How does a small protein grip a helical surface that mixes positive charge, negative charge and greasy side chains? That is the problem at this site on the CRISPR-associated endonuclease Cas2 from Halomonas, and the binder here is a nanobody. All the structures and binding outcomes below are computer predictions, not measurements.

Target sequence: MAVTGVNWLVCYDIRDSRRLRRVHRCCRHWGMPLQRSVFACALKAEDLGVMIEELRSLMDEGEDDVRLYPIEDLANAIIQGTTRLPLMVESLIRMQQQGIVDDDREPEG

Starting nanobody: QVQLVESGGGLVQPGRSLRLSCAASGYLSDYFRAAWYRQAPGKQRELVASILDSGKAFYADSVKGRFTISRDNGKNTVYLQMNSLKPEDTAVYYCNVGRIDYWGQGTQVTVSS

Computed backbone of the complex, before any changes:
């Protein structure tokens, strides 16, 4: 798999439901979901900087945790457990071709 | 579902300015994030600028200081003011509001002598 940018795992633990929804929607603009609160992003260094600043503005640094880990690529991932990860591989292909439909509106109360 | 119509592109000389508009069919105020992306021939789509409902804006390094994103909820429109255009800014520009997978036709910006 040829990628023009560095692969990143973006993992988060957000304590507030409104902030969690916003962080999740933000990550959907940047990458592909792998599992709950974990995204894979293929990003140029410039894009990584913008993503970091967006995430920082959406989180509460006193309560929340956002971590970004560089990884080699997804082609060599070891997948164990439920069928969800195999579906994620197929979903990533589908998302690249068609995208995932998601509502980015603020939740109402 | 929101419908998006980009406009304002064109052919311009380096150093000139353009203002892109993105008209949304729904209420722009319902969306916490709006953004402009661009895709040059043979390249991946990349973020140019984004703006949150708070008014806070973020820019790719290649456009900082030259481009300004804004949103006008009253006019239901997202704007991208592009100053000091360079040939490397040549691309189709797309706006995105709400759904990550929903894209309009885009508007072509060509910067050439």
């Amino acid at each position: 798999m040829a990628v023009t940018g560095v692969n990143w795992l973006v993992c988060y633990d957000i304590r507030d439901s409104r902030r969690l929804r916003r962080v999740h929607r933000c990550c959907r603009h940047w990458g592909m979901p792998l599992q709950r609160s974990v995204f894979a992003c293929a990003l140029k260094a410039e894009d990584l900087g913008v993503m970091i600043e967006e995430l920082r503005s959406l989180m509460d640094e006193g309560e929340d945790d956002v971590r970004l880990y560089p990884i080699e690529d997804l082609a060599n991932a070891i997948i164990q457990g439920t069928t969800r990860l195999p579906l994620m591989v197929e979903s990533l292909i589908r998302m690249q071709q068609q995208g995932i439909v998601d509502d980015d509106r603020e939740p109402e109360g | 579902q929101v419908q998006l119509v980009e406009s304002g592109g064109g052919l311009v000389q380096p150093g000139r300015s353009l203002r892109l508009s993105c008209a949304a069919s729904g209420y722009l105020s319902d969306y916490f994030r709006a953004a402009w992306y661009r895709q040059a021939p043979g390249k991946q789509r990349e973020l140019v600028a984004s703006i949150l409902d708070s008014g806070k804006a973020f820019y790719a390094d290649s456009v900082k200081g030259r481009f300004t994103i804004s949103r006008d909820n009253g006019k239901n429109t997202v704007y991208l003011q592009m100053n000091s255009l360079k040939p490397e800014d040549t691309a189709v520009y797309y706006c995105n509001v709400g759904r990550i997978d929903y894209w309009g036709q885009g508007t072509q910006v060509t910067v050439s002598s």

Numbering runs sequentially along each chain, without an antibody numbering scheme. Each trial edits the best design so far, called the reference, and is compared with it. Edited residues always belong to the binder.

Q: What happens with glutamine in place of Arg33 in CDR1, together with lysine in place of Phe58 in CDR2?

A: The modelled interface deteriorates. Arg33 hydrogen bonds to target His29 and forms a salt bridge with Glu54, while Phe58 rests against target Glu53, Glu54 and Ser57. The variant has no reliable pose, and either loss could be responsible.

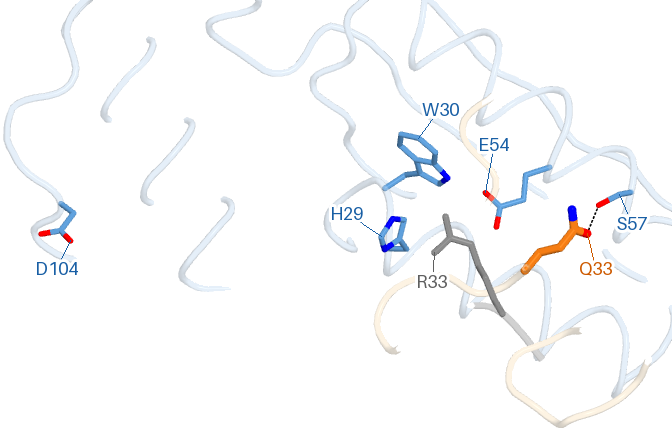
Glutamine in place of Arg33 near target His29, Trp30 and Glu54, with the old side chain gray, the new one orange and target residues blue. Dashes in these pictures mark polar contacts in a single prediction; only those that persist from model to model count as bonds in the text.

Q: What about aspartate in place of Arg33, on its own?

A: It comes out behind in the prediction, again without a dependable pose. A short, negative side chain probably cannot replace arginine's reach, and may repel target Glu54.

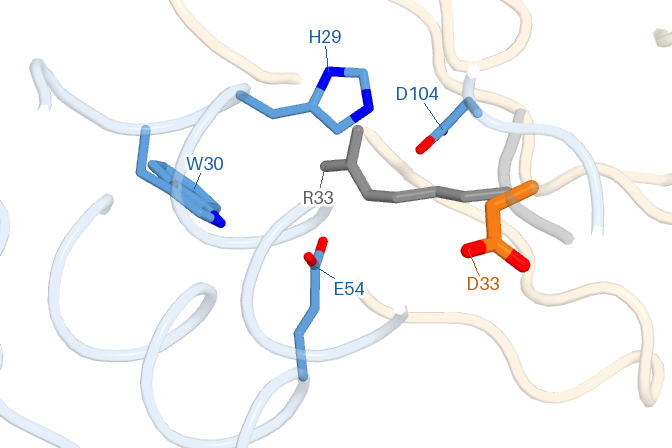
Aspartate in place of Arg33, overlaid on the reference pose near target His29 and Glu54.

Q: How does isoleucine in place of Leu28, in CDR1, fare?

A: The modelled interface improves, and this becomes the reference. Neither side chain touches the target consistently, so contacts do not explain the gain. Isoleucine's branching near the backbone might influence the loop's shape.

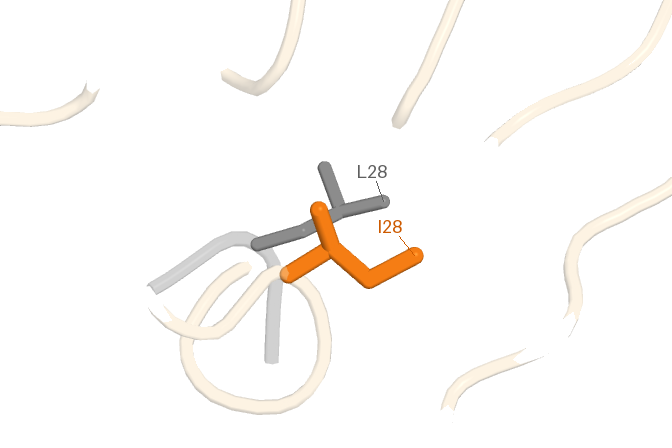
Isoleucine in place of Leu28, with no target residue close enough to draw.

Q: What does asparagine in place of Ser50 do in CDR2?

A: The variant comes out behind in the prediction. Both residues hydrogen bond to target Glu54, but the nanobody shifts. It gains hydrogen bonds to target Arg25 and His29, while binder Phe32 leaves target Arg22 and binder Leu52 leaves target Leu58. The longer side chain may keep its bond at the expense of nearby packing.

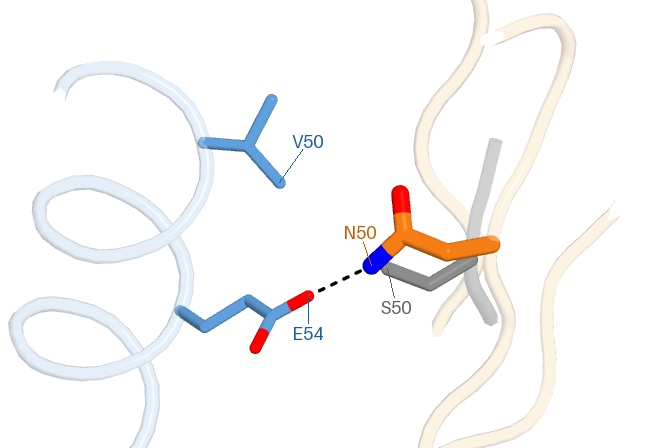
Asparagine in place of Ser50, beside target Val50 and Glu54.

Q: What follows from valine in place of Tyr31 and tyrosine in place of Arg33, both in CDR1?

A: The modelled interface deteriorates sharply, and no convincing pose emerges. Tyr31 has no persistent contact in the reference, whereas Arg33 holds target His29 and Glu54. Losing that salt bridge is the likelier cause, though the edits are not separated.

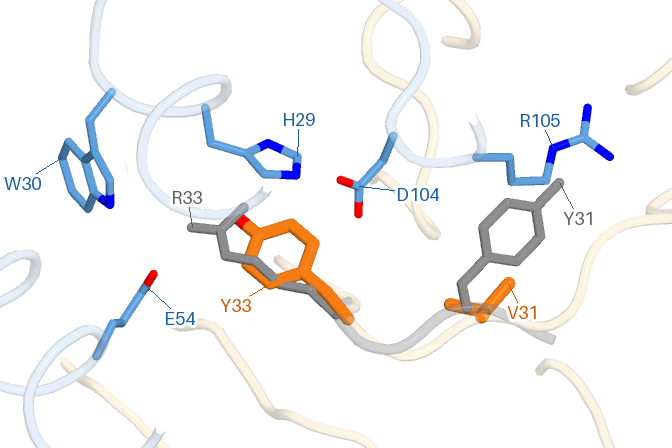
Valine in place of Tyr31 and tyrosine in place of Arg33, overlaid on the reference pose near target His29, Glu54 and Arg105.

Q: And proline in place of Arg99, in CDR3?

A: This comes out far ahead in the prediction and becomes the reference. The arginine only grazes target His29 and Asp103, and the proline only grazes target Ile100. However, the pose moves: binder Asp30 gains a salt bridge with target Arg25, and binder Leu47 a backbone hydrogen bond to target Asp47. Proline restricts the backbone, so it may hold the loop in a helpful shape.

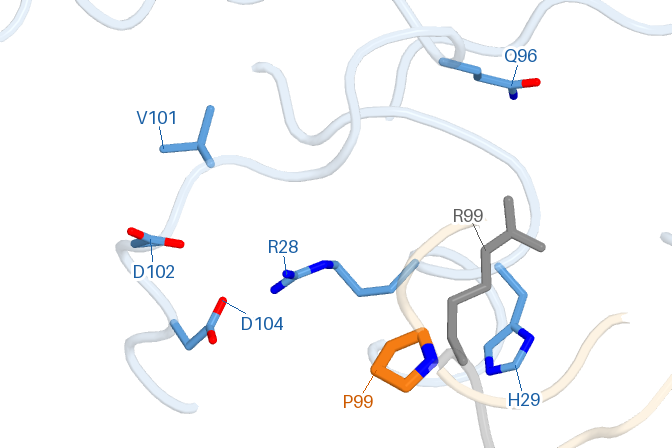
Proline in place of Arg99, near target Arg28, His29 and Val101.

Q: What is the effect of asparagine in place of Asp53 and serine in place of Tyr59, both in CDR2?

A: The modelled interface deteriorates greatly, leaving the pose uncertain. Asp53 pairs with target Arg22, a salt bridge that neutral asparagine cannot make. Tyr59 merely brushes target Val50, but could support the nanobody's own fold, so either edit may matter.

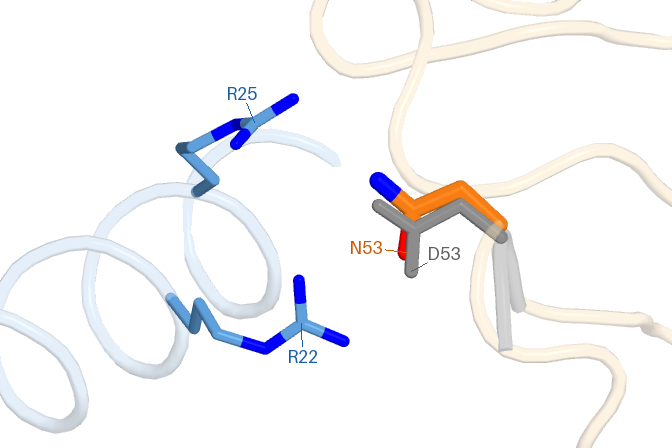
Asparagine in place of Asp53, overlaid on the reference pose near target Arg22 and Arg25.

Q: How does serine in place of Gly98, in CDR3, turn out?

A: It lands far behind in the prediction, with no trustworthy pose. Gly98 hydrogen bonds through its backbone to target His29. Even a small side chain may crowd this spot or disfavor a bend that glycine allows.

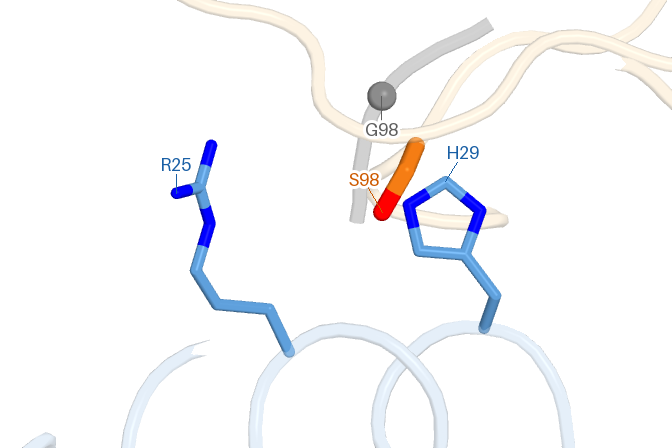
Serine in place of Gly98, overlaid on the reference pose near target Arg25 and His29.

Q: What about glycine in place of Ser54 with leucine in place of Phe58, in CDR2?

A: The modelled interface deteriorates. Position 54 goes from no lasting contact to skimming target Arg22. Leucine keeps only Glu54 of the three target residues under the phenylalanine, suggesting that a broad ring covers this helix better. As the pose shifts, binder Asp53 gains a salt bridge with target Arg25, but those from binder Asp30 to Arg25 and binder Glu46 to target Lys44 disappear. Neither edit can be blamed alone.

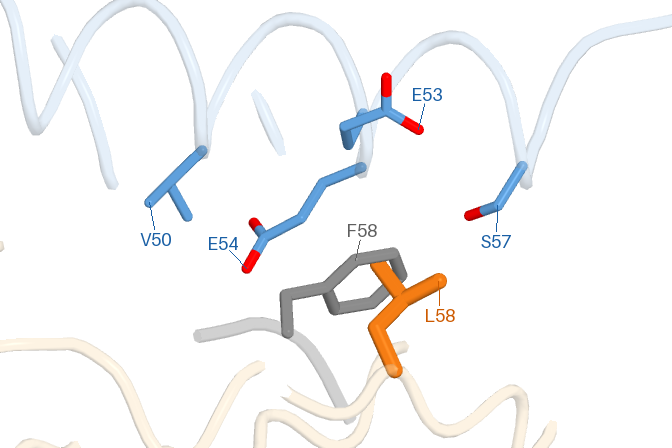
Leucine in place of Phe58, beside target Glu53, Glu54 and Ser57.

Q: What does tyrosine in place of Lys56 do in CDR2?

A: The prediction puts it far behind. Lysine lies against target Ser57, which tyrosine hardly reaches in a shifted pose. That small loss does not readily explain so large a drop, though lysine's charge may suit this acidic stretch of helix.

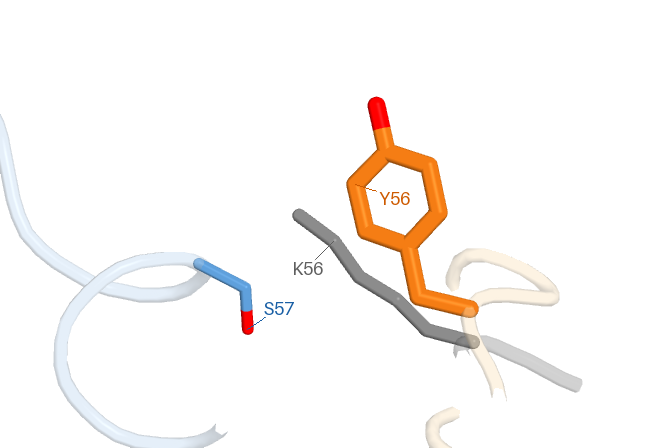
Tyrosine in place of Lys56, beside target Ser57.

Q: What happens with leucine in place of Arg33 in CDR1 and tryptophan in place of Ile100 in CDR3?

A: The modelled interface deteriorates severely, and the nanobody finds no reliable placement. Arg33 now lies against target His29 and Trp30 while pairing with Glu54, a charge interaction that leucine cannot offer. Binder Ile100 only brushes the target's own Ile100, and tryptophan's bulk could be a second problem.

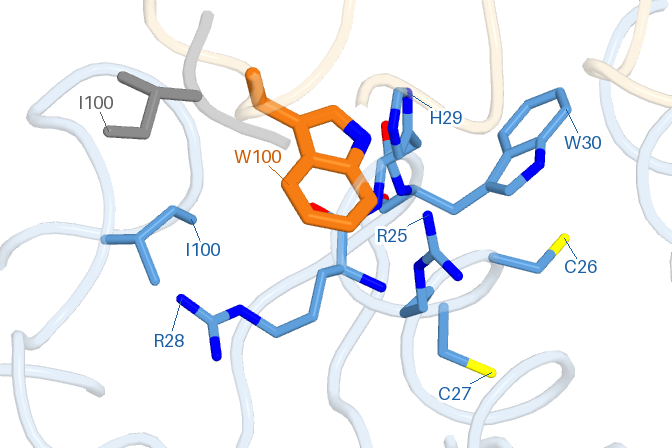
Tryptophan in place of binder Ile100, overlaid on the reference pose near target Arg28, His29 and Trp30.

Q: How do arginine in place of Pro99 and glutamine in place of Ile100 fare in CDR3?

A: The pair comes out behind in the prediction. Both old residues lightly touch target Ile100. Glutamine settles against target His29 and hydrogen bonds to its backbone, while arginine finds no regular partner. The new bond plausibly fails to make up for losing proline.

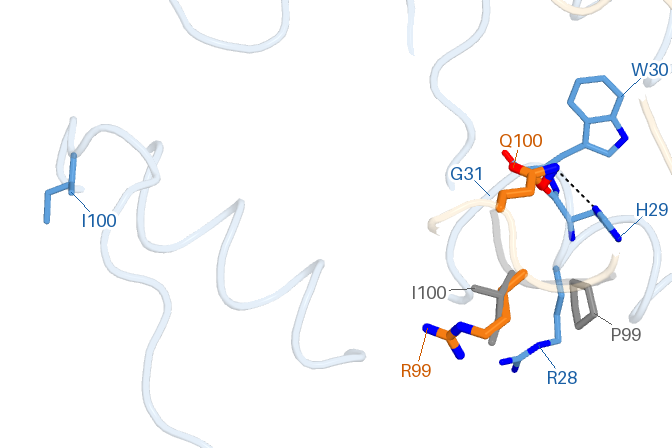
Arginine in place of Pro99 and glutamine in place of binder Ile100, near target Arg28, His29 and Trp30.

Q: What about asparagine in place of both Arg33 in CDR1 and Asp53 in CDR2?

A: The modelled interface deteriorates steeply, with no credible pose. The edits remove the charges that pair with target Glu54 and Arg22, respectively. Polarity alone seems insufficient, although the cost cannot be divided between the two.

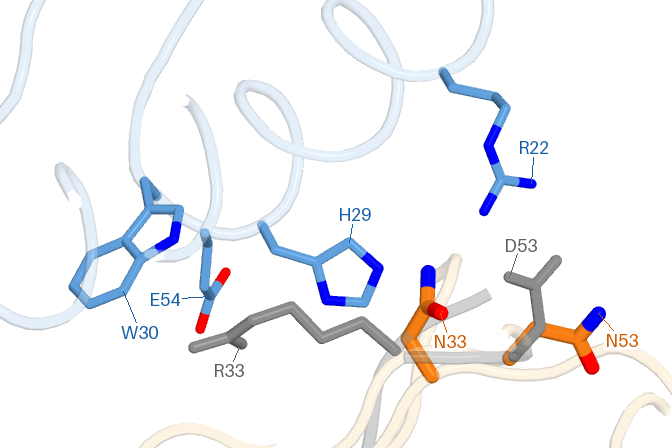
Asparagine in place of Arg33 and Asp53, overlaid on the reference pose near target Arg22, His29 and Glu54.

Q: What does tyrosine in place of Gly98 do in CDR3?

A: It falls far behind in the prediction. The ring lies against target Arg28 and His29, but the backbone hydrogen bond to His29 goes, and the shifted pose separates binder Asp30 from target Arg25. Since serine also does poorly, glycine's smallness or flexibility probably matters.

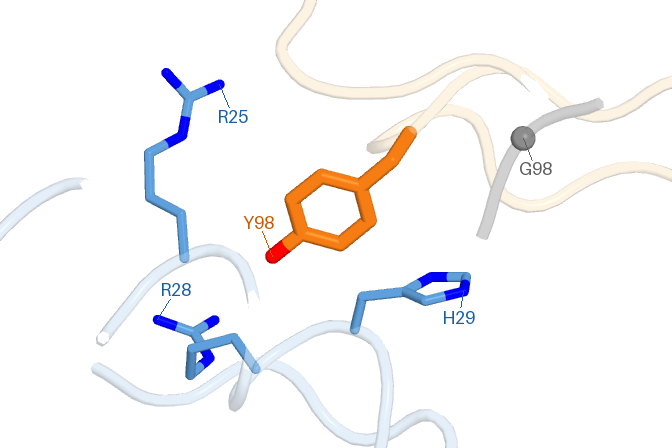
Tyrosine in place of Gly98, near target Arg25, Arg28 and His29.

Q: What comes of arginine in place of both Lys56 in CDR2 and Pro99 in CDR3?

A: The modelled interface deteriorates markedly. Arg56 keeps the contact with target Ser57, and Arg99 trades proline's light touch on target Ile100 for packing and a hydrogen bond to target Val101's backbone. Yet the pose shifts, losing salt bridges to target Arg25 and Lys44 and the hydrogen bond to target Asp47. This fits a shaping role for proline, though Arg56 may contribute.

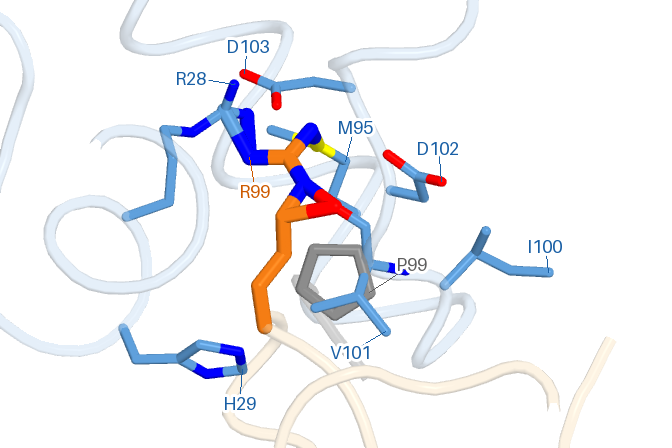
Arginine in place of Pro99 near target His29, Ile100 and Val101, with the old binder overlaid on the new pose.

Q: How do threonine in place of Ala57 in CDR2 and proline in place of Ile100 in CDR3 turn out?

A: They come out ahead in the prediction and are carried forward. Position 57 has no consistent contact before or after, and position 100 loses its faint one with target Ile100. In the shifted pose, binder Tyr37 hydrogen bonds to target His29 and binder Pro99 meets target Arg25, while binder Asp30's salt bridge and Gly98's hydrogen bond are lost. The benefit looks indirect and cannot be assigned to either edit.

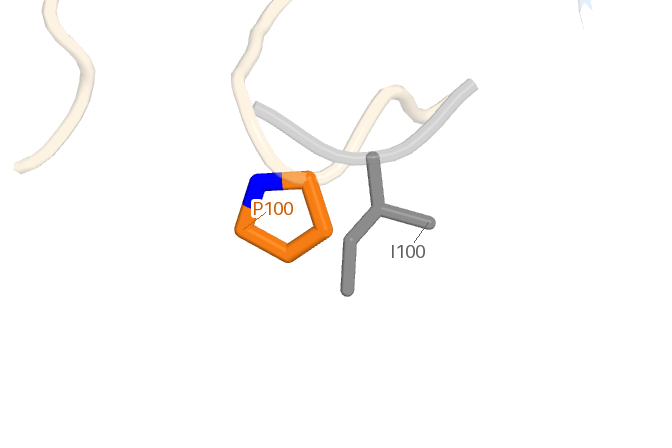
Proline in place of binder Ile100, with the old binder overlaid on the new pose and no target residue close enough to draw.

That design, carrying Ile28, Thr57, Pro99 and Pro100, is the best overall. It comes out far ahead of the start, with a confidently predicted interface.

Final nanobody: QVQLVESGGGLVQPGRSLRLSCAASGYISDYFRAAWYRQAPGKQRELVASILDSGKTFYADSVKGRFTISRDNGKNTVYLQMNSLKPEDTAVYYCNVGPPDYWGQGTQVTVSS

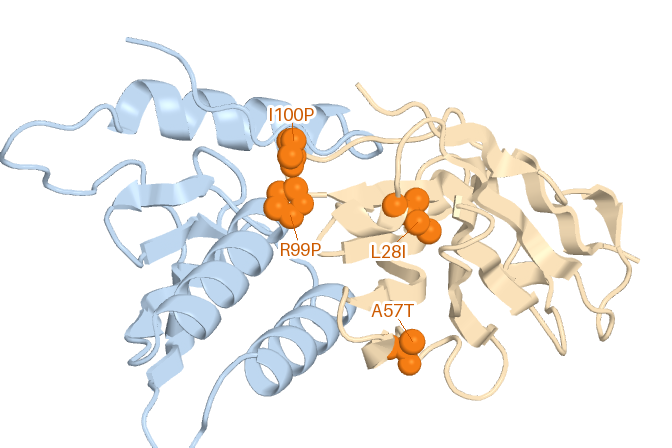
The final complex, with the target pale blue, the binder pale orange and side chains that differ from the start as orange spheres.

So the predictions favor a binder that matches this target's charges: Arg33 against target Glu54, Asp53 against Arg22, and Glu46 against Lys44. Of these, only Arg33 is edited alone. Small, polar Ser50 also serves target Glu54, while binder Tyr37 and Asp101 join Arg33 in hydrogen bonding to target His29.

Hydrophobic side chains supply the packing. Binder Phe32 covers target Arg22, Arg25, Cys26 and Leu58, binder Leu47 meets target Trp30 and Val50, and binder Phe58 spans target Glu53, Glu54 and Ser57. Framework Arg45 adds hydrogen bonds to the backbone of target Gly99 and Ile100.

In CDR3, the predictions favor glycine at 98 followed by proline, apparently for loop shape. They argue against removing Arg33's charge, adding a side chain at 98, lengthening Ser50 to asparagine, putting tyrosine at 56, or giving up Pro99 for the sake of an extra contact.